Minibinder variants against an archaeal CopG domain protein

A tryptophan on one of the target's helices is the landmark of this site, with a threonine and an arginine beside it and a run of aliphatic side chains nearby. The target is a ribbon-helix-helix protein, a CopG domain-containing protein from Archaea, and the binder is a helical minibinder of 92 residues.

Target sequence: MTEVISTRIPDEVAKDLREIEKEEKTDRATVIRKLLAKAIEQWKMDHALRLYQEGKVTLWRAARMAGVTIREMMEQAAKQRVQFKYTEKDLEEDIKAALTE

Starting binder sequence: SKRALRQAQKAVEIIFDVIERYAIEGKLDEPEVQEMIRRQSRKLEKYVDTEMRDLLTPEQRRLIKAAIEQLKAADPDGVEEALLAVDAALAQ

This is the structural model for those sequences.
């Protein structure tokens, strides 16, 4: 099942779309679908990472929300971290926090 | 209650995150790692059996304990399957 969505776009965006159509040798609808899918994927990743960093979801849950593998999610999370070690004591504190939420 | 089940589920997920991190690093088979995972899984199981005894229905308790058994085995696919079963129960 497909859905039609209409919206007004700025002239500059329309110009950029025409350039992408030319470079990729494809039509506007195809370009829009590809860019929108990519933007939505990025939004889901950003959203899941925010919730993970706020402690609201685990990394596994974040990966499911973003629709990516746990390996991909770990790589994205690592880009935003200060290097430090995660110990068994840290694990115990996280479990305790989850059980008392 | 659903709140208690969500709390237990999140605790399982936290241990699962550790399993997956060590699996990716190629260190899951190390005895120290296995012992840590088992230790924390048994502590969680004890908490579920005691502090949550009256907060979980028999079915909810069964689902969480099945997940904990998969944690003890350090079986990522088994843990994921068990967590999805808990998700399904929470959606009811």
């Amino acid at each position: 099942m497909t859905e039609v969505i209409s919206t007004r776009i700025p002239d500059e965006v329309a110009k950029d779309l025409r350039e992408i159509e030319k470079e990729e040798k494809t039509d506007r609808a195809t370009v829009i679908r590809k860019l929108l899918a990519k933007a939505i994927e990025q939004w889901k990743m950003d959203h899941a990472l925010r919730l993970y960093q706020e402690g609201k979801v685990t990394l596994w849950r974040a990966a499911r929300m973003a629709g990516v593998t746990i390996r991909e999610m770990m790589e994205q999370a690592a880009k935003q971290r200060v290097q430090f070690k995660y110990t068994e004591k840290d694990l115990e504190e996280d479990i305790k926090a989850a059980l008392t939420e | 209650s659903k709140r208690a089940l969500r709390q237990a589920q999140k605790a399982v997920e936290i241990i699962f995150d550790v399993i997956e991190r060590y699996a990716i690093e190629g260190k899951l088979d190390e005895p120290e790692v296995q012992e840590m995972i088992r230790r924390q899984s048994r502590k969680l199981e004890k908490y579920v059996d005691t502090e949550m005894r009256d907060l979980l229905t028999p079915e909810q308790r069964r689902l969480i304990k099945a997940a904990i058994e998969q944690l003890k085995a350090a079986d990522p696919d088994g843990v994921e399957e068990a967590l999805l079963a808990v998700d399904a129960a929470l959606a009811q």

That tryptophan, Trp60, meets helices 1 and 4 of the binder. Helix 1 also reaches the target's Ile70, Met74 and C-terminal stretch, while helix 2 lies along target residues Glu88 to Leu99. All structures and binding changes here are computed by a model, and none is measured. Each candidate carries a mutation in the binder and is compared with the incumbent, the best design so far.

1. I24D puts an aspartate on helix 1 in place of an isoleucine that rests against the target's Arg71 and Met74. The candidate comes out behind in the prediction, and the starting design stays. The model cannot place this variant reliably, so its contacts are unknown. A short, charged side chain is probably a poor substitute for nonpolar cover over a methionine.

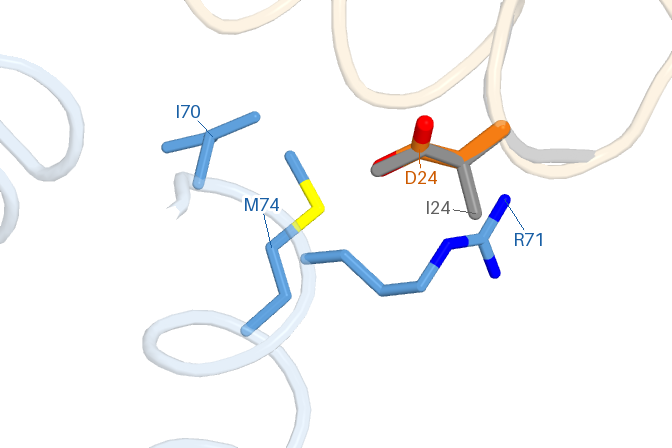
I24D laid onto the earlier design's pose, with the old side chain gray, the new one orange and target residues Ile70, Arg71 and Met74 blue. In every panel, a dashed line is a polar contact in that particular model; a bond that most other predictions lack is treated as absent in the text.

2. I14Y changes a helix 1 isoleucine that touches Asp94 and Ile95 of the target. This candidate is predicted to bind better and becomes the incumbent. The tyrosine keeps the contact with Asp94, leaves Ile95 and reaches the target's Thr58 and Ala98. Its longer side chain may help by spanning the gap between the C-terminal helix and the segment leading to Trp60.

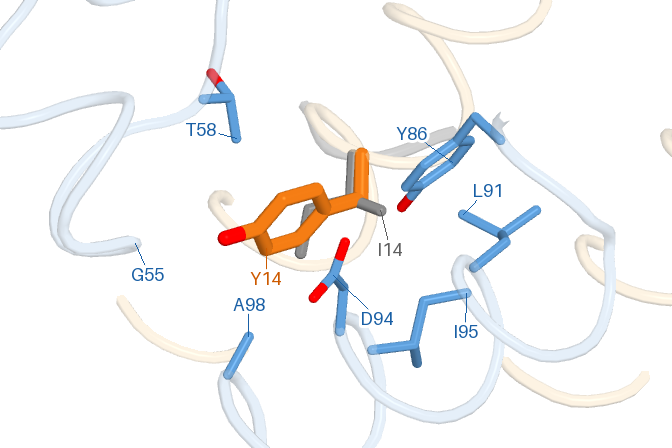
I14Y among target residues including Thr58, Asp94, Ile95 and Ala98.

3. E80K reverses the charge of a helix 4 glutamate that lies against the target's Trp60 and hydrogen-bonds to it. The mutation is predicted to destabilize the complex severely and is dropped. No dependable pose emerges. Lysine cannot accept a hydrogen bond from the indole NH, and its positive charge may also be unwelcome near the arginines on this face of the target.

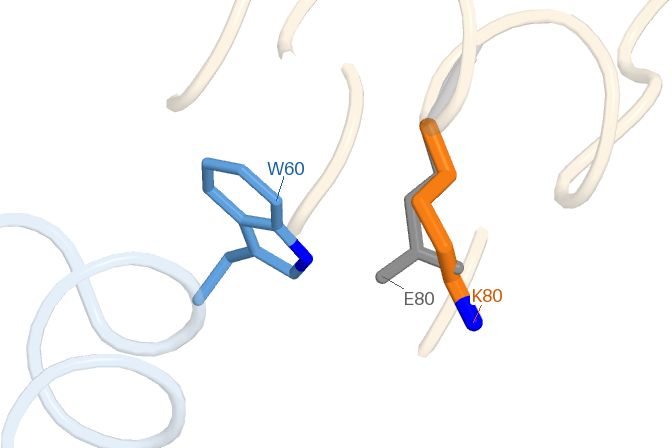
E80K beside target Trp60.

4. D17I replaces a helix 1 aspartate that touches the target's Leu59 and hydrogen-bonds to the backbone of Leu59 and Trp60. Predicted binding is far worse, so Asp17 stays. The variant's placement is too uncertain to read contacts from. The likely cost is that isoleucine leaves the target's backbone groups without a polar partner, a loss that nonpolar bulk does not repay.

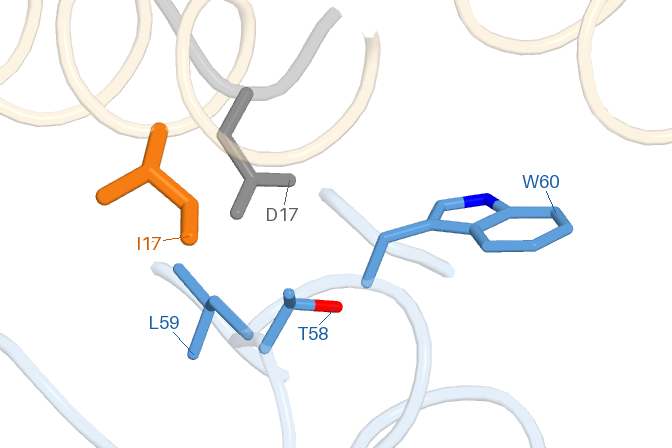
D17I with target Thr58, Leu59 and Trp60.

5. E20W installs a tryptophan on helix 1 where glutamate leans on the target's Ile70. The two designs come out about level in the prediction, and the incumbent is kept. The indole also touches Ile70 but finds no new partner, while binder Lys10 loses its hydrogen bond to the backbone of target Gly55. The extra surface appears to go largely unused.

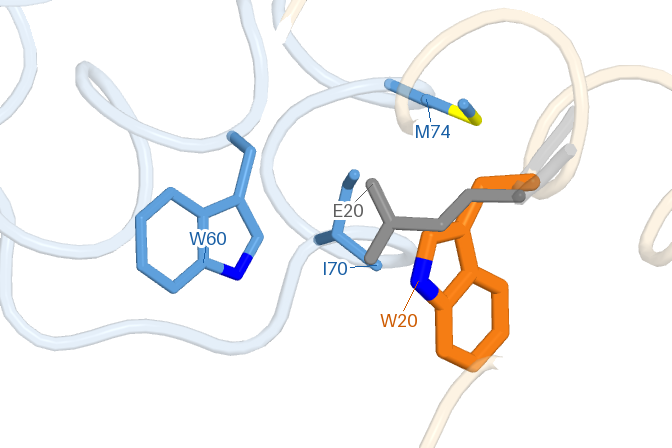
E20W near target Trp60, Ile70 and Met74.

6. E80D shortens the helix 4 glutamate that both contacts and hydrogen-bonds to the target's Trp60. The candidate is predicted to bind worse and is set aside. Aspartate preserves the hydrogen bond but no longer lies against the ring. Elsewhere, the binder gains contacts with target Ala98, Ile70 and Arg64, while its Lys10 loses hydrogen bonds to the backbone of target Gly55 and Lys56. In this background the losses seem to outweigh the gains.

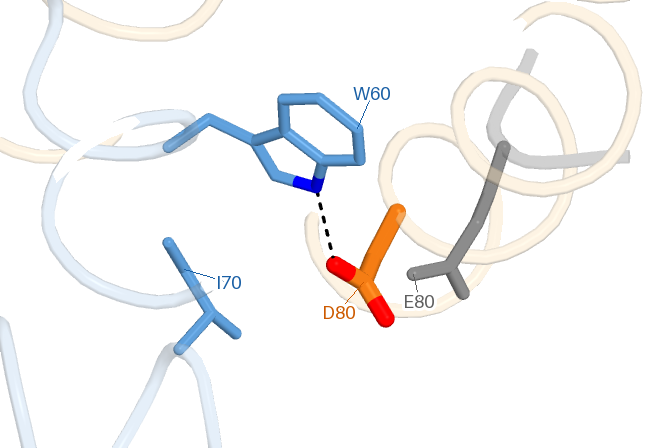
E80D with target Trp60 and Ile70.

7. E13L removes a helix 1 glutamate that sits against the target's Thr58, Trp60 and Arg61, with a hydrogen bond to the threonine and a salt bridge to the arginine. The prediction puts it behind the incumbent, which stands. Leucine still touches Trp60 and Arg61 but can make neither polar interaction. That probably explains the decline, although contacts also shift at several other binder positions.

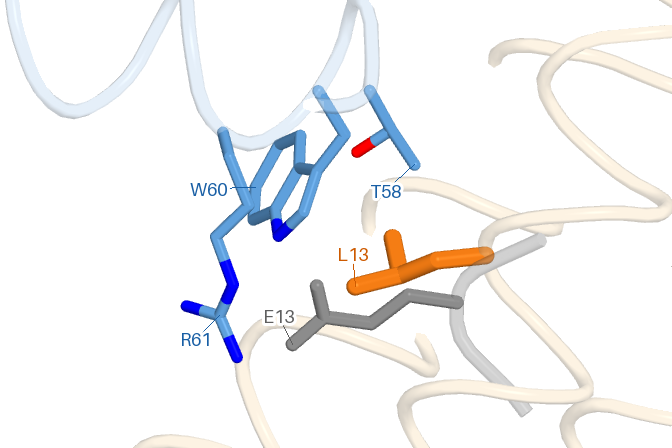
E13L facing target Thr58, Trp60 and Arg61.

8. E20L gives helix 1 a leucine in place of the glutamate that touches target Ile70. It is predicted to stabilize the complex and is carried forward with I14Y. Leucine nestles among the target's Leu59, Ile70 and Met74, and binder Phe16 now reaches Ile70 too. Filling this nonpolar patch with an uncharged, branched side chain plausibly more than repays the backbone hydrogen bonds that binder Lys10 gives up.

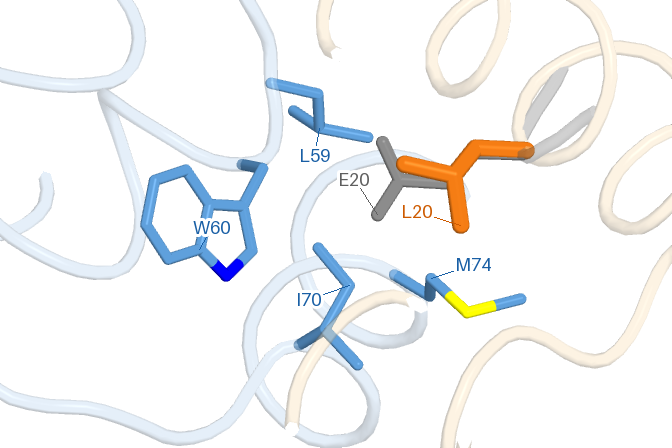
E20L with target Leu59, Trp60, Ile70 and Met74, the old binder laid onto the new pose.

9. Y47E swaps a helix 2 tyrosine, in contact with the target's Leu99, for glutamate. Predicted binding is essentially unchanged, and the tyrosine is retained. Glutamate touches the same leucine, presumably through its methylene groups, which suggests that this contact does not need an aromatic ring.

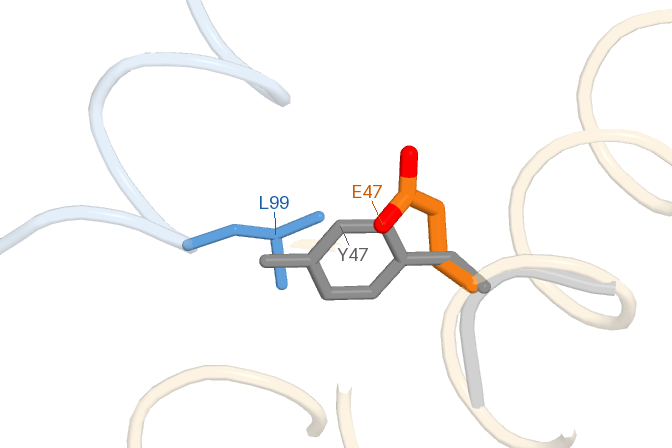
Y47E next to target Leu99.

10. M36Y enlarges a helix 2 methionine that rests on the target's Glu88. The candidate comes out behind in the prediction and is not kept. Tyrosine holds on to Glu88 and adds target Leu91, but binder Gln40 loses its hydrogen bonds to target Glu88 and Glu92, and binder Gln7 its bond to the backbone of target Leu99. The ring may gain its contact by disturbing the surrounding polar network.

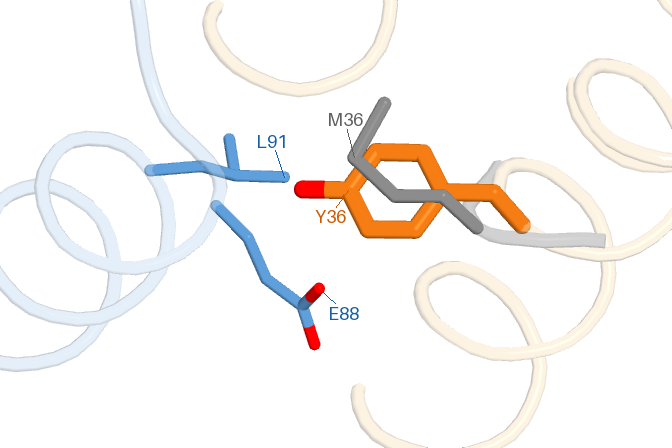
M36Y with target Glu88 and Leu91.

11. A23W places a tryptophan on helix 1 where alanine only grazes the target's Met74. The model predicts worse binding, so the alanine remains. The indole does settle against Met74, and binder Lys10 gains contact with target Glu101. However, binder Phe16 parts from target Ile70 and binder Ile24 from target Ala78, so the added bulk may prop its neighbours away from the surface.

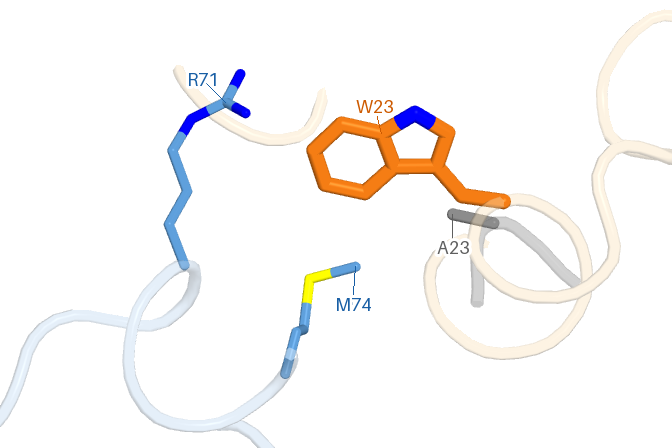
A23W near target Arg71 and Met74.

12. E80D is now made in the design carrying Leu20. Here the helix 4 glutamate touches the target's Trp60 and Ile70, forms a salt bridge with Arg64 and hydrogen-bonds to the Ile70 backbone. The candidate comes out ahead in the prediction and takes over as incumbent. Aspartate gives up the salt bridge and backbone bond, but hydrogen-bonds to Trp60 while staying against Ile70. In candidate 6 the glutamate already had that bond to Trp60, whereas here the mutation restores it, which may explain the opposite outcomes.

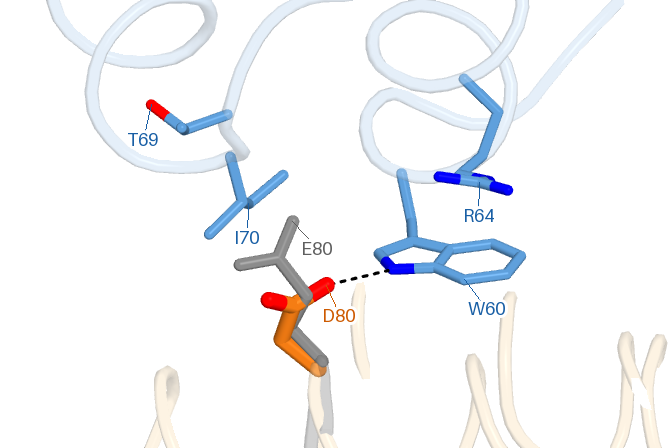
E80D among target Trp60, Arg64, Thr69 and Ile70.

13. D80Q substitutes a longer, neutral amide for the helix 4 aspartate that bonds to target Trp60 and touches Ile70. It is predicted to bind far worse, and Asp80 stays. Glutamine still hydrogen-bonds to Trp60 but loses Ile70. The bond alone is apparently not enough, and the fit against Ile70, the negative charge near the target's arginines, or both are likely to matter.

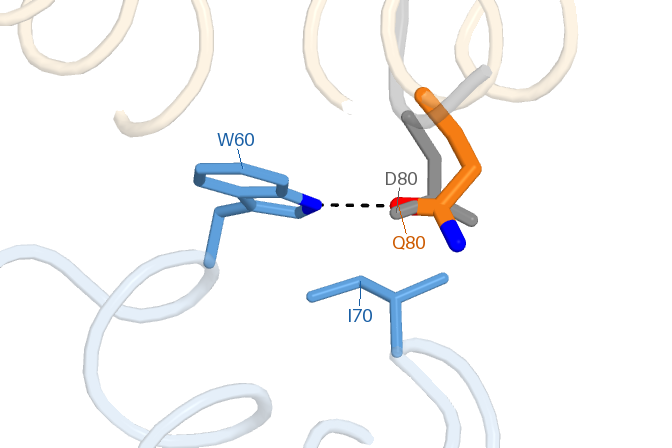
D80Q beside target Trp60 and Ile70.

14. L83H introduces histidine at a helix 4 leucine that lies against the target's Trp60. The prediction places this candidate far behind, leaving the incumbent in place. Histidine still touches Trp60, and binder Pro76 picks up target Met74. On helix 1, however, Gln9 loses a hydrogen bond to target Arg61, Glu13 its contact with Trp60, and Tyr14 its contact with target Thr58. A flat, polar ring probably fits poorly here and unsettles the wider cluster.

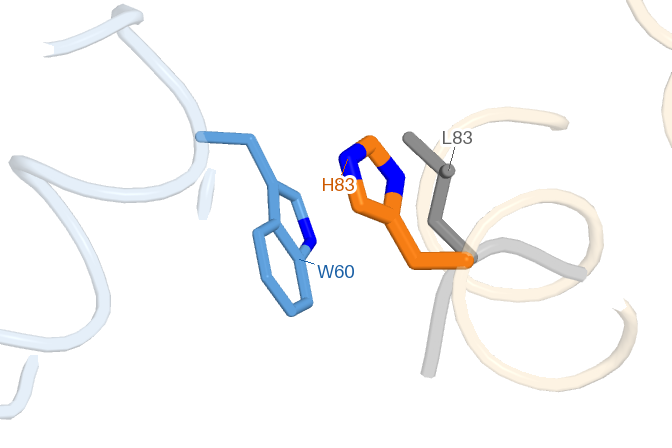
L83H against target Trp60.

15. L20Y exchanges the helix 1 leucine seated among the target's Leu59, Ile70 and Met74 for tyrosine. The mutation is predicted to destabilize the complex and is discarded. Tyrosine keeps Leu59 and Met74, extends to target Tyr52 and Ala77, and hydrogen-bonds to the Ala78 backbone. It leaves Ile70, though, and binder Ile24 loses touch with Met74 and Ala78. The longer reach seems to cost more in local fit than it earns.

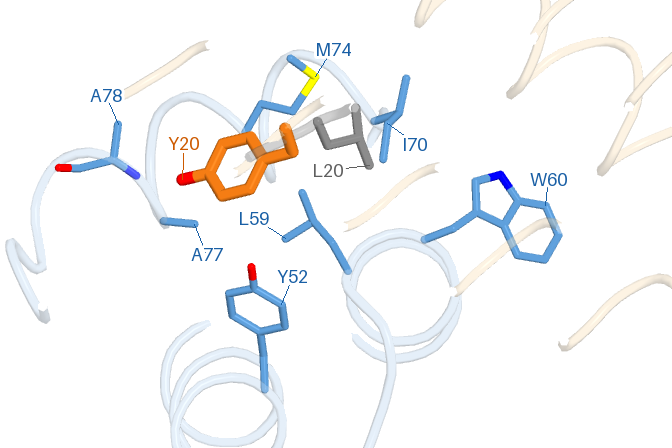
L20Y with target residues including Tyr52, Leu59, Ile70, Met74, Ala77 and Ala78.

16. R3N shortens an arginine near the start of helix 1 that hydrogen-bonds to the backbone of Glu101, the target's last residue. The prediction shows no real difference, and the incumbent carries on. Asparagine makes no lasting contact with the target, so the original bond probably contributes little, as is common at exposed chain ends.

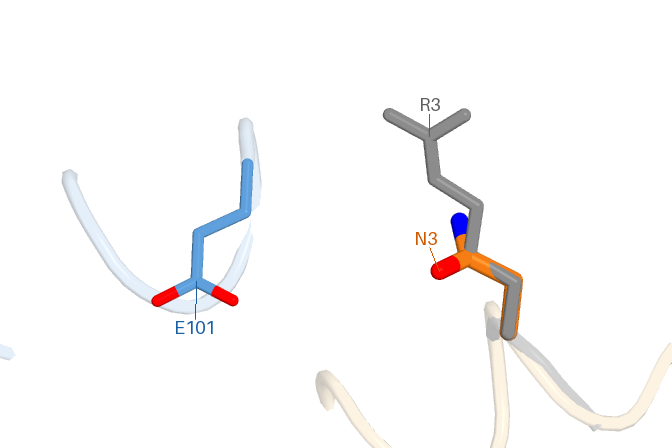
R3N near target Glu101.

17. L84F puts phenylalanine on helix 4 where leucine contacts the target's Trp60 and Arg64. The candidate is predicted to bind about as well as the incumbent and is not adopted. The ring meets the same partners, suggesting that there is room for it but nothing further to gain.

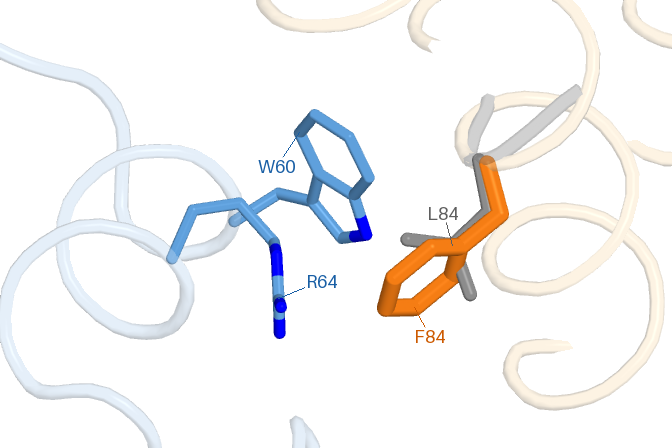
L84F with target Trp60 and Arg64.

18. R3Y trades the helix 1 arginine bonded to the backbone of target Glu101 for tyrosine. The predicted result is roughly a tie, so Arg3 remains. Tyrosine also hydrogen-bonds to that backbone. Since keeping the bond here and losing it with asparagine give similar outcomes, the position appears tolerant.

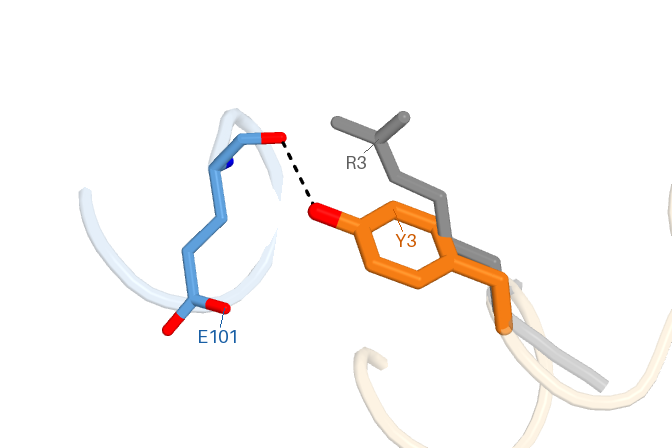
R3Y beside target Glu101.

19. L20F brings phenylalanine to the helix 1 position where leucine touches the target's Leu59, Ile70 and Met74. It comes out behind in the prediction, and leucine is kept. The ring contacts Leu59 and Met74 but misses Ile70, and binder Ile24 loses Met74. As with tyrosine, binder Ala11 gains target Ile95. The shared pattern suggests that an aromatic ring fits this patch less well than leucine, with or without a hydroxyl.

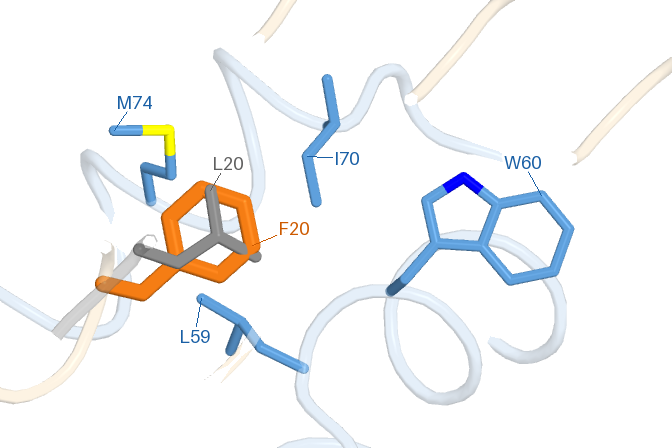
L20F among target Leu59, Trp60, Ile70 and Met74.

The best design overall is candidate 12, which combines I14Y, E20L and E80D. It is predicted to bind far better than the start, and its interface is modelled with confidence.

Final binder sequence: SKRALRQAQKAVEYIFDVILRYAIEGKLDEPEVQEMIRRQSRKLEKYVDTEMRDLLTPEQRRLIKAAIEQLKAADPDGVDEALLAVDAALAQ

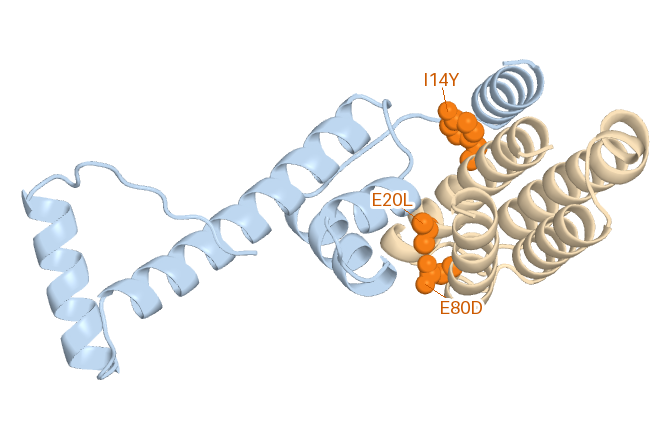
The whole final complex, with the target pale blue, the binder pale orange and the side chains that differ from the start as orange spheres.

The predictions favor a binder that surrounds the target's Trp60 with nonpolar side chains and well-placed acids. Binder Phe16, Leu83 and Leu84 supply the nonpolar contact, with phenylalanine tolerated at 84. Among the acids, Asp17 bonds to the target's backbone at Leu59, Glu13 pairs with target Thr58 and Arg61, and Asp80 bonds to Trp60 itself. The preferred length of the acid at 80 depends on its surroundings: glutamate does better before Leu20 is present, and aspartate afterwards.

Along the rest of helix 1, the model prefers tyrosine at 14 to span target Thr58 and Ala98, leucine at 20 for the patch formed by target Leu59, Ile70 and Met74, and isoleucine over an acid at 24. Binder positions 3 and 47 accept the substitutions tried with little predicted effect.

The largest predicted penalties come from removing the acid at binder position 17 or 80 and from putting histidine at 83. The predictions also discourage aromatic bulk in place of Leu20, Ala23 or Met36, where a larger side chain comes with the loss of contacts that its neighbours already make.